A lone tryptophan near the end of the chain marks one edge of the binding site on this target, a 4Fe-4S ferredoxin-type domain-containing protein from Chloroflexota, possibly shown as just one domain. The site spans helical surfaces and an extended N-terminal segment, and the binder is a 94-residue minibinder.

Target: MSKLFKQEPVLLHKTGPQVIQEINACIGCNECLLACPALAEPITIDRLNHETIAGSISPAVARFARTCYQCGACVSPCPVGLHRDAMMMWLKVRLIRDDWGG

Starting binder: QHYLSKGGAGPEFQEPKREMEAEGFRLAGARAEGNSLEFFWVDPKTNELRKVIADLTEMRRAAKEKSPEFRRDVEAMSRDPPAAAREFNRLIWQ

Computed backbone of the complex, before any changes:
């Protein structure tokens, strides 16, 4: 069975400061979230950005981050070129760390 | 559908899951990349990320010698790897 799987390190993912810096360039247009195939609840980009920066993650945003499957559909619609897929991975990691610490 | 319990399709996925958990990693997510599923594991103590990669082409080849359940699951995942990734992400967090 282990021969059917292999491990690789994940190359650098964004740090918290890099995510916050990128969010400051967001223009609030919602195009990324409108393109997202996994978004089931009405979450605006303003809410997602605010909770990401503040670190107070609501149940709705937590559910969204958990259901994200890293497809990258959110990236090309962004007019300023934000890497929203990497930000969602950062949120997943944040939720795991919060749960582990809790 | 029915991609089985946490971390994969029955016993064949449990070995890598046990190995990662024994090292202190927790499963954070999955994605499809071509004909592979990539499982992202994080060590919450260090913030280290690793990928565990399942080659669906190789799994289909091996499935001839495996249980009917494994064969069905691997065929389903191979038909639509993004859909399989979505289902794994739902199961990881339940």
């Amino acid at each position: 069975m282990s021969k059917l799987f292999k491990q690789e390190p994940v190359l650098l993912h964004k740090t918290g400061p890099q995510v916050i810096q990128e969010i400051n360039a967001c223009i609030g247009c919602n195009e990324c979230l409108l393109a997202c195939p996994a978004l089931a609840e009405p979450i605006t980009i303003d809410r997602l950005n605010h909770e990401t920066i503040a670190g107070s993650i609501s149940p709705a945003v937590a559910r969204f981050a958990r259901t994200c499957y890293q497809c990258g559909a959110c990236v090309s619609p962004c007019p300023v070129g934000l890497h929203r897929d990497a930000m969602m991975m950062w949120l997943k990691v944040r939720l795991i760390r919060d749960d582990w610490g809790g | 559908q029915h991609y089985l319990s946490k971390g994969g399709a029955g016993p064949e996925f449990q070995e890598p899951k046990r190995e990662m958990e024994a090292e202190g990693f927790r499963l954070a997510g999955a994605r499809a990349e071509g004909n592979s599923l990539e499982f992202f594991w994080v060590d919450p103590k260090t913030n280290e990320l690793r990928k565990v990669i399942a080659d669906l082409t190789e799994m289909r080849r091996a499935a001839k010698e495996k249980s009917p359940e494994f064969r069905r699951d691997v065929e389903a995942m191979s038909r639509d790897p993004p859909a399989a990734a979505r289902e794994f992400n739902r199961l990881i967090w339940q």

Every structure and verdict here is a computer's prediction of the interface, with no experiment behind it. Each variant is compared with the parent sequence, the best design up to that point. Residues belong to the binder unless identified as the target's.

## Strand position 42

What does one extra carbon do in V42I?

It is predicted to be harmful. Isoleucine meets the target's V93 and I96 just as valine does, so the contacts offer no explanation, though space may be tight.

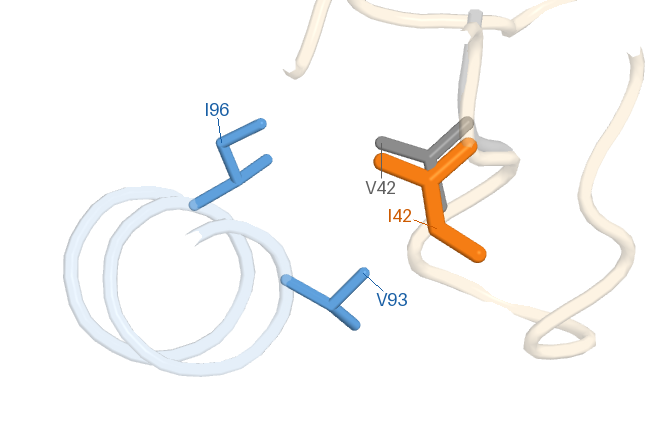
V42I beside the target's V93 and I96, with the old side chain gray, the new one orange and target residues blue. The close-ups each come from a single predicted structure, whose polar contacts are dashed; some don't hold up in repeat predictions, and the text doesn't count them.

## A strand and a loop

How does A30V/K66Y fare?

The pair is predicted to be harmful. Loop residue 66, previously without a steady partner, reaches the target's L4, while strand residue V30 only grazes its Y69 and Q70. Elsewhere, N89 loses its hydrogen bond to the target's K92.

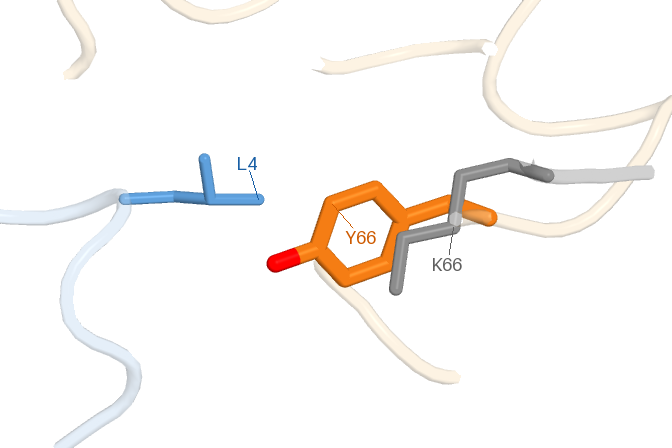
K66Y near the target's L4, with the old binder overlaid on the new pose.

## Positions 49 and 89

What follows from L49S/N89F?

This variant is predicted to be harmless, and the parent sequence stays. Serine keeps the strand's backbone hydrogen bond to the target's V10, which needs no particular side chain. Helical F89 gives up the bond to the target's K92 but adds its C68 alongside Y69. Gains and losses may cancel.

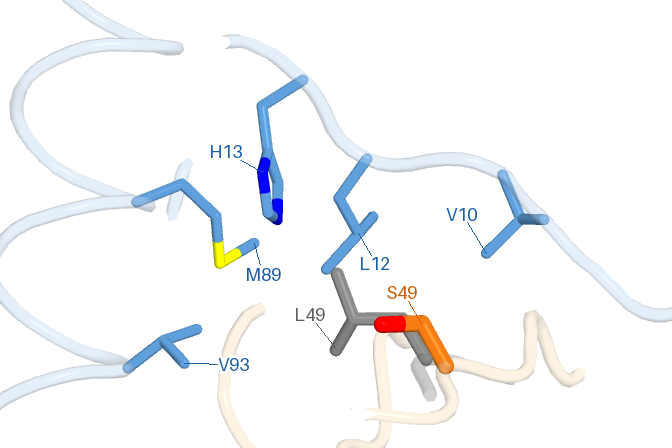
L49S with the target's V10, L12, H13, M89 and V93.

## An indole at 28

How is A28W received on the first strand?

It is predicted to be harmful. Alanine only brushes the target's K92 and I96, whereas tryptophan lies against both, plus M89 and V93. However, R26 loses its salt bridge to the target's D99, and N89 its hydrogen bond, suggesting that the ring displaces neighbors.

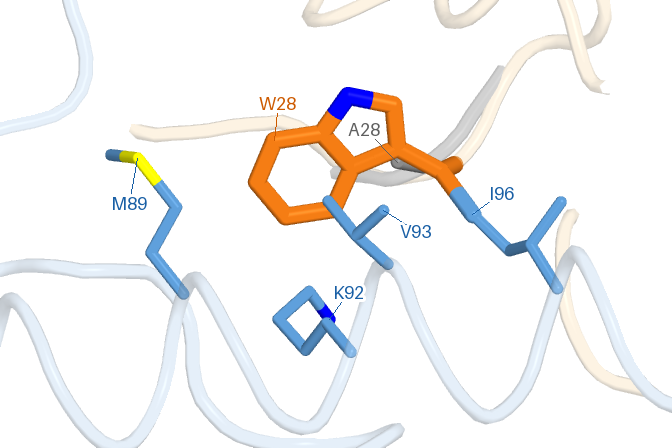
A28W facing the target's M89, K92, V93 and I96.

## Methionine and aspartate

What about A28M/W93D?

Together they are predicted to be harmful. M28 settles against the target's K92 and I96, but on the last helix, aspartate hardly reaches the target's R66, where tryptophan covered R66 and I96. Losing that broad surface is a plausible cause, though neither substitution is isolated.

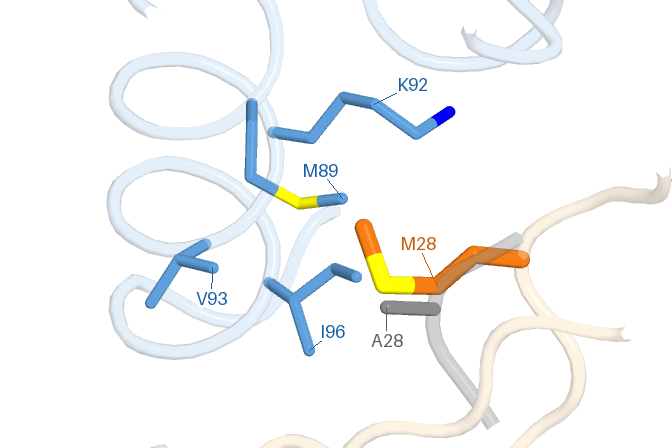
A28M with the target's M89, K92, V93 and I96.

## Neighbors on the third strand

What is the effect of L49F/R50M?

The effect is predicted to be harmful. F49 keeps the target's V10 and swaps its H13 for M89 and V93. M50 lies along the target's Q7, E8 and P9 but loses arginine's hydrogen bond to Q7. The added nonpolar contact may not repay that loss.

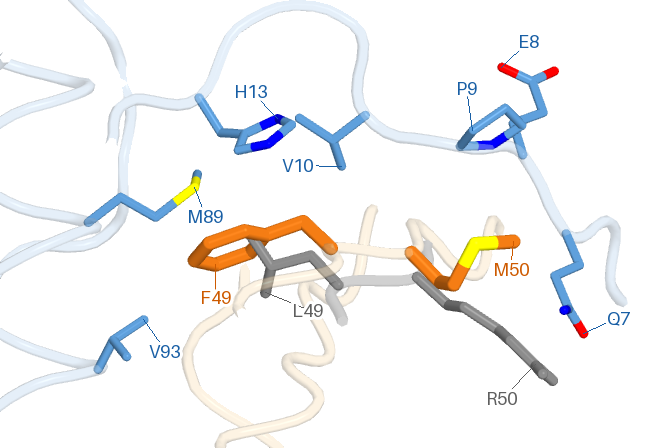
L49F/R50M among the target's Q7, E8, P9, V10, H13, M89 and V93.

## Position 30 alone

How does A30V do without K66Y?

Alone, it is also predicted to be harmful. Valine skims the target's Y69 and Q70, little more than alanine does. As with A30V/K66Y, M20 leaves the target's Q7 and the N89 hydrogen bond disappears, so those losses do not require the tyrosine.

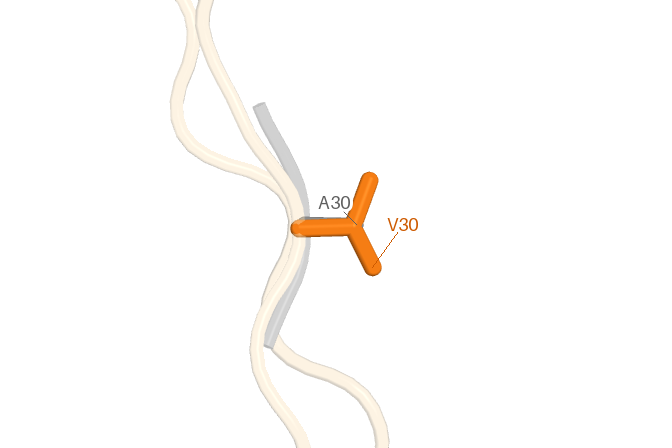
A30V, with no target residue near enough to draw.

## Two aromatic rings

Where does M20F/I53Y lead?

The result is predicted to be harmful. F20, on the first helix, adds the target's M1 to its Q7 contact. Strand residue Y53 keeps the target's K6 but loses E8. Hydrogen bonds from L49 and R50 also vanish, hinting at disturbed strand pairing.

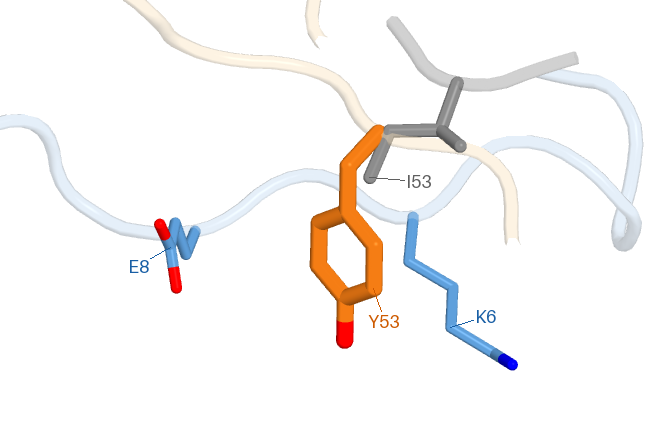
I53Y beside the target's K6 and E8.

## An amide at 53

How does I53N compare?

Asparagine is predicted to be harmful. It gains a hydrogen bond to the target's E8 but loses side-chain contact with K6, and L49's backbone bond goes again. Isoleucine, a branched residue suited to strands, may bridge both target side chains better than asparagine or tyrosine.

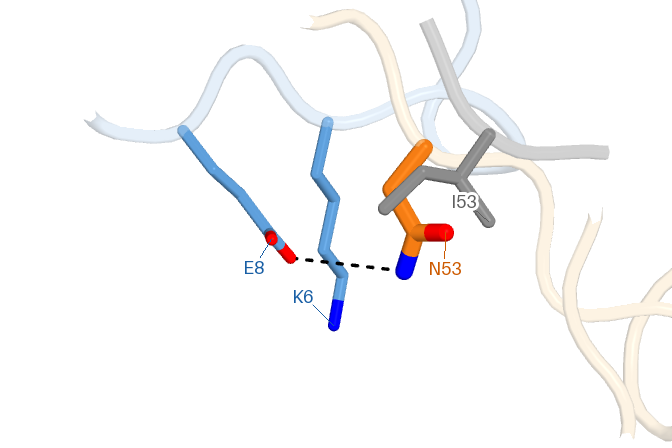
I53N with the target's K6 and E8.

## Two aliphatic replacements

What happens with F13I/R31L?

This combination is predicted to be harmful. Helical residue 13 goes from resting against the target's F5 to scarcely reaching it, while strand residue L31 retains arginine's contact with the target's Q70. The lost aromatic pairing is a possible cause.

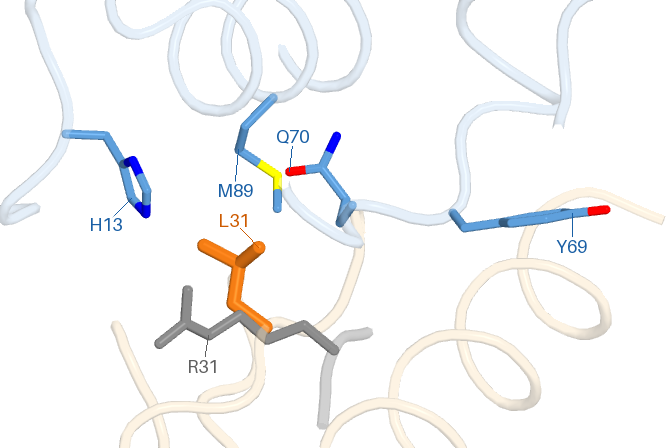
R31L with the target's H13, Y69, Q70 and M89.

## Tyrosines on two helices

What comes of M20Y/R86Y?

It is predicted to be severely harmful. Y20 touches the target's M1 and hydrogen-bonds to Q7, and Y86 meets the target's Y69 as arginine does. Meanwhile, L49 and R50 lose their hydrogen bonds. As with the F20 variant, a ring at 20 may unsettle the strand pairing, but it is never tried alone.

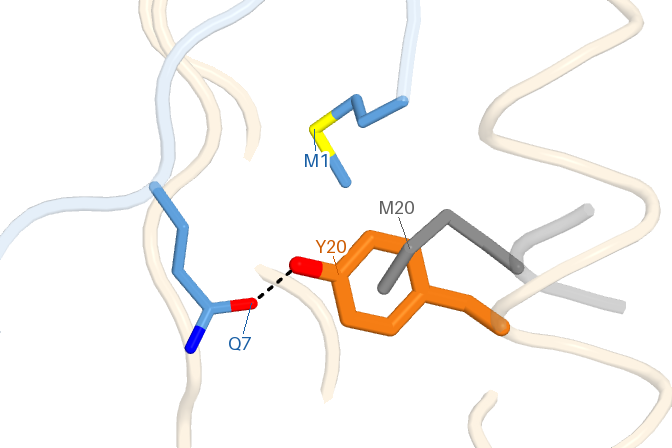
M20Y near the target's M1 and Q7.

## Positions 41 and 44

How does W41H/P44M turn out?

It is predicted to be helpful and becomes the parent sequence. Strand position 41 has no steady target contact either way. In the loop, methionine keeps proline's backbone hydrogen bond to the target's R97 and extends side-chain contact from W100 to I96 and R97 too. Its flexible, nonpolar chain seems suited to that patch, though W41H may contribute.

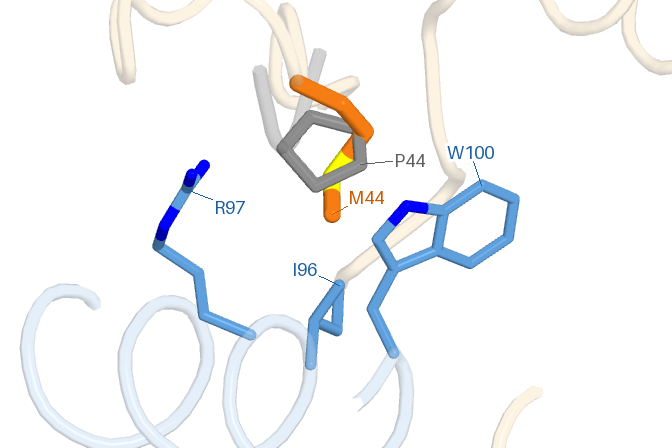
P44M with the target's I96, R97 and W100.

## An acid in the loop

What does E19Y/M44D bring?

The change is predicted to be very harmful. Aspartate loses all of methionine's steady contacts, despite the target's positive R97 nearby; it is probably too short and polar for this patch. Helical Y19 touches the target's M1 but drops glutamate's hydrogen bond to that backbone.

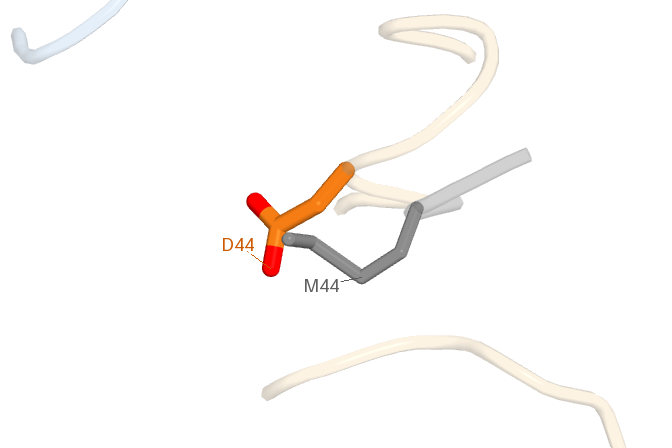
M44D, with the old binder overlaid on the new pose and no target residue near enough to draw.

## Position 30 revisited

What does A30V do alongside H41 and M44?

Here it is predicted to be helpful, and it joins the parent sequence. Like alanine, valine only grazes the target's Y69 and Q70, although R50 and K51 gain contact with the target's Q7 and E8. Its own contacts do not explain the reversal; the surrounding sequence appears to matter.

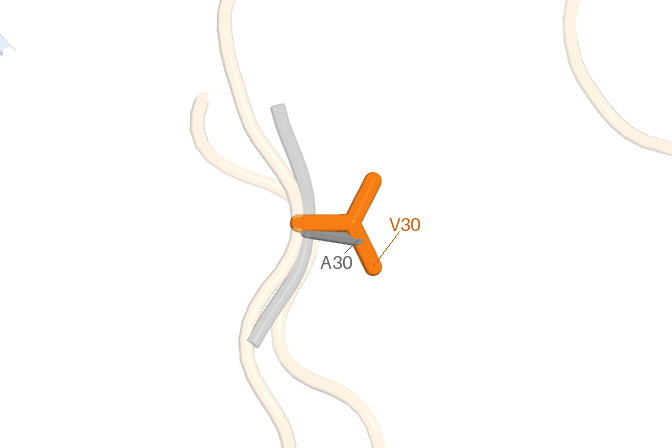
A30V, with no target residue within drawing range.

## Positions 40 and 47

How does F40I/N47R perform?

It is predicted to be strongly harmful. On the second strand, I40 keeps the target's M89 but loses V10. On the third, arginine replaces a hydrogen bond to the target's R97 with a nearby like charge, and M44's bond to R97 also goes. Repulsion and lost packing could both contribute.

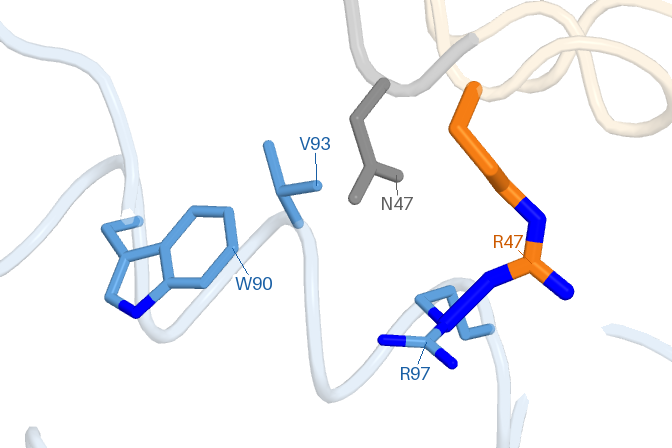
N47R near the target's W90, V93 and R97.

## Two first-strand positions

What is the verdict on A28I/E33A?

The pair is predicted to be helpful, and both substitutions are kept. Position 33 has no steady target contact before or after. I28 turns alanine's glancing touches into packing against the target's M89, K92, V93 and I96. Tryptophan reaches the same residues in an earlier background, but compact isoleucine costs no other contacts, suggesting a better fit. E33A's share is unknown.

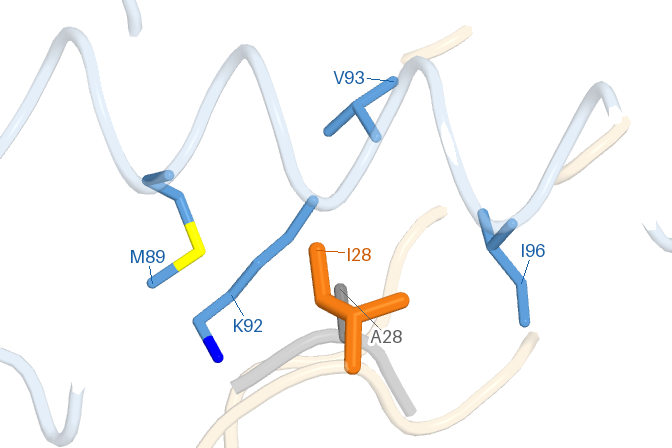
A28I facing the target's M89, K92, V93 and I96.

## Strand position 54

What does branching do in A54V?

Valine is predicted to be harmful. Both residues meet the target's F5, and A62 even gains contact with its L4. The contacts leave this unexplained, though crowding is possible.

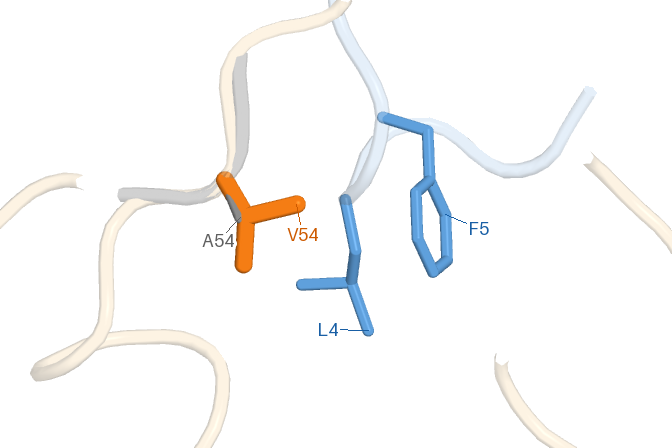
A54V beside the target's L4 and F5.

## Proline in the loop

What happens when M44P restores the starting residue?

The reversion is predicted to be highly harmful. Proline touches only the target's I96, losing R97, W100 and the backbone hydrogen bond. This single substitution shows that methionine matters to the prediction in this background, perhaps through its reach and flexibility.

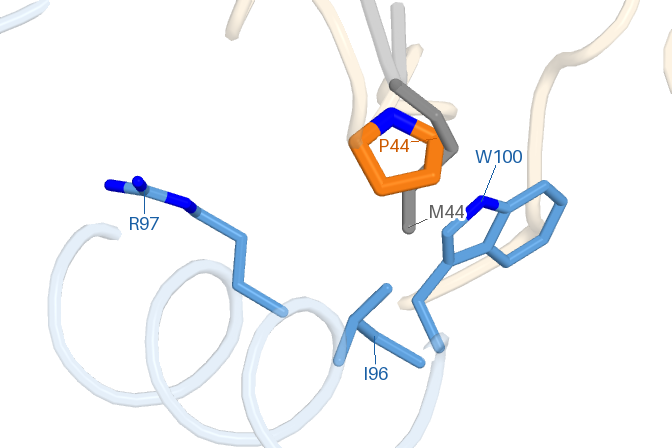
M44P with the target's I96, R97 and W100.

## What the target favors

The best design carries A28I/A30V/E33A/W41H/P44M. It is predicted to be far better than the start, with a confidently modelled interface.

Final binder: QHYLSKGGAGPEFQEPKREMEAEGFRLIGVRAAGNSLEFFHVDMKTNELRKVIADLTEMRRAAKEKSPEFRRDVEAMSRDPPAAAREFNRLIWQ

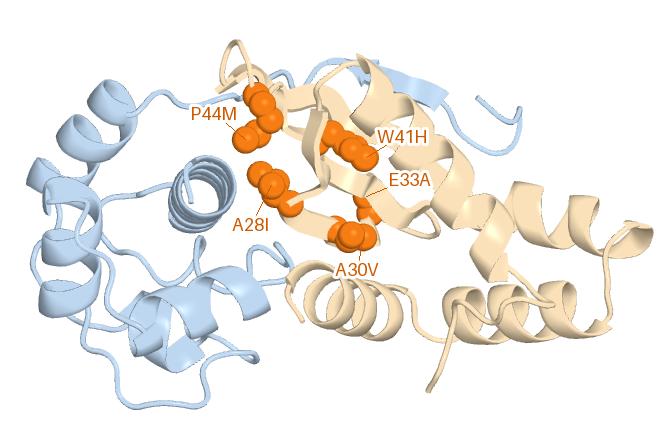
The final complex, with the target pale blue, the binder pale orange and side chains that differ from the start as orange spheres.

On the target's C-terminal helix, from M89 to W100, the predictions favor well-fitted nonpolar side chains: isoleucine at binder position 28, valine at 42 and, most clearly, methionine at 44. F40 and W93 add aromatic cover, and neutral N47 hydrogen-bonds to the target's R97.

Along the target's N-terminal segment, they favor backbone pairing through K51 and I53, with R50 bonding to the target's Q7, and F13 and a small A54 against its F5. Valine at 30 is favored only in the later background.

The predictions argue against tryptophan at 28, extra bulk at 42 or 54, asparagine at 53 and a return to proline at 44. On evidence from paired substitutions, they also discourage rings at 20, aspartate at 44 or 93 and a positive charge facing the target's R97.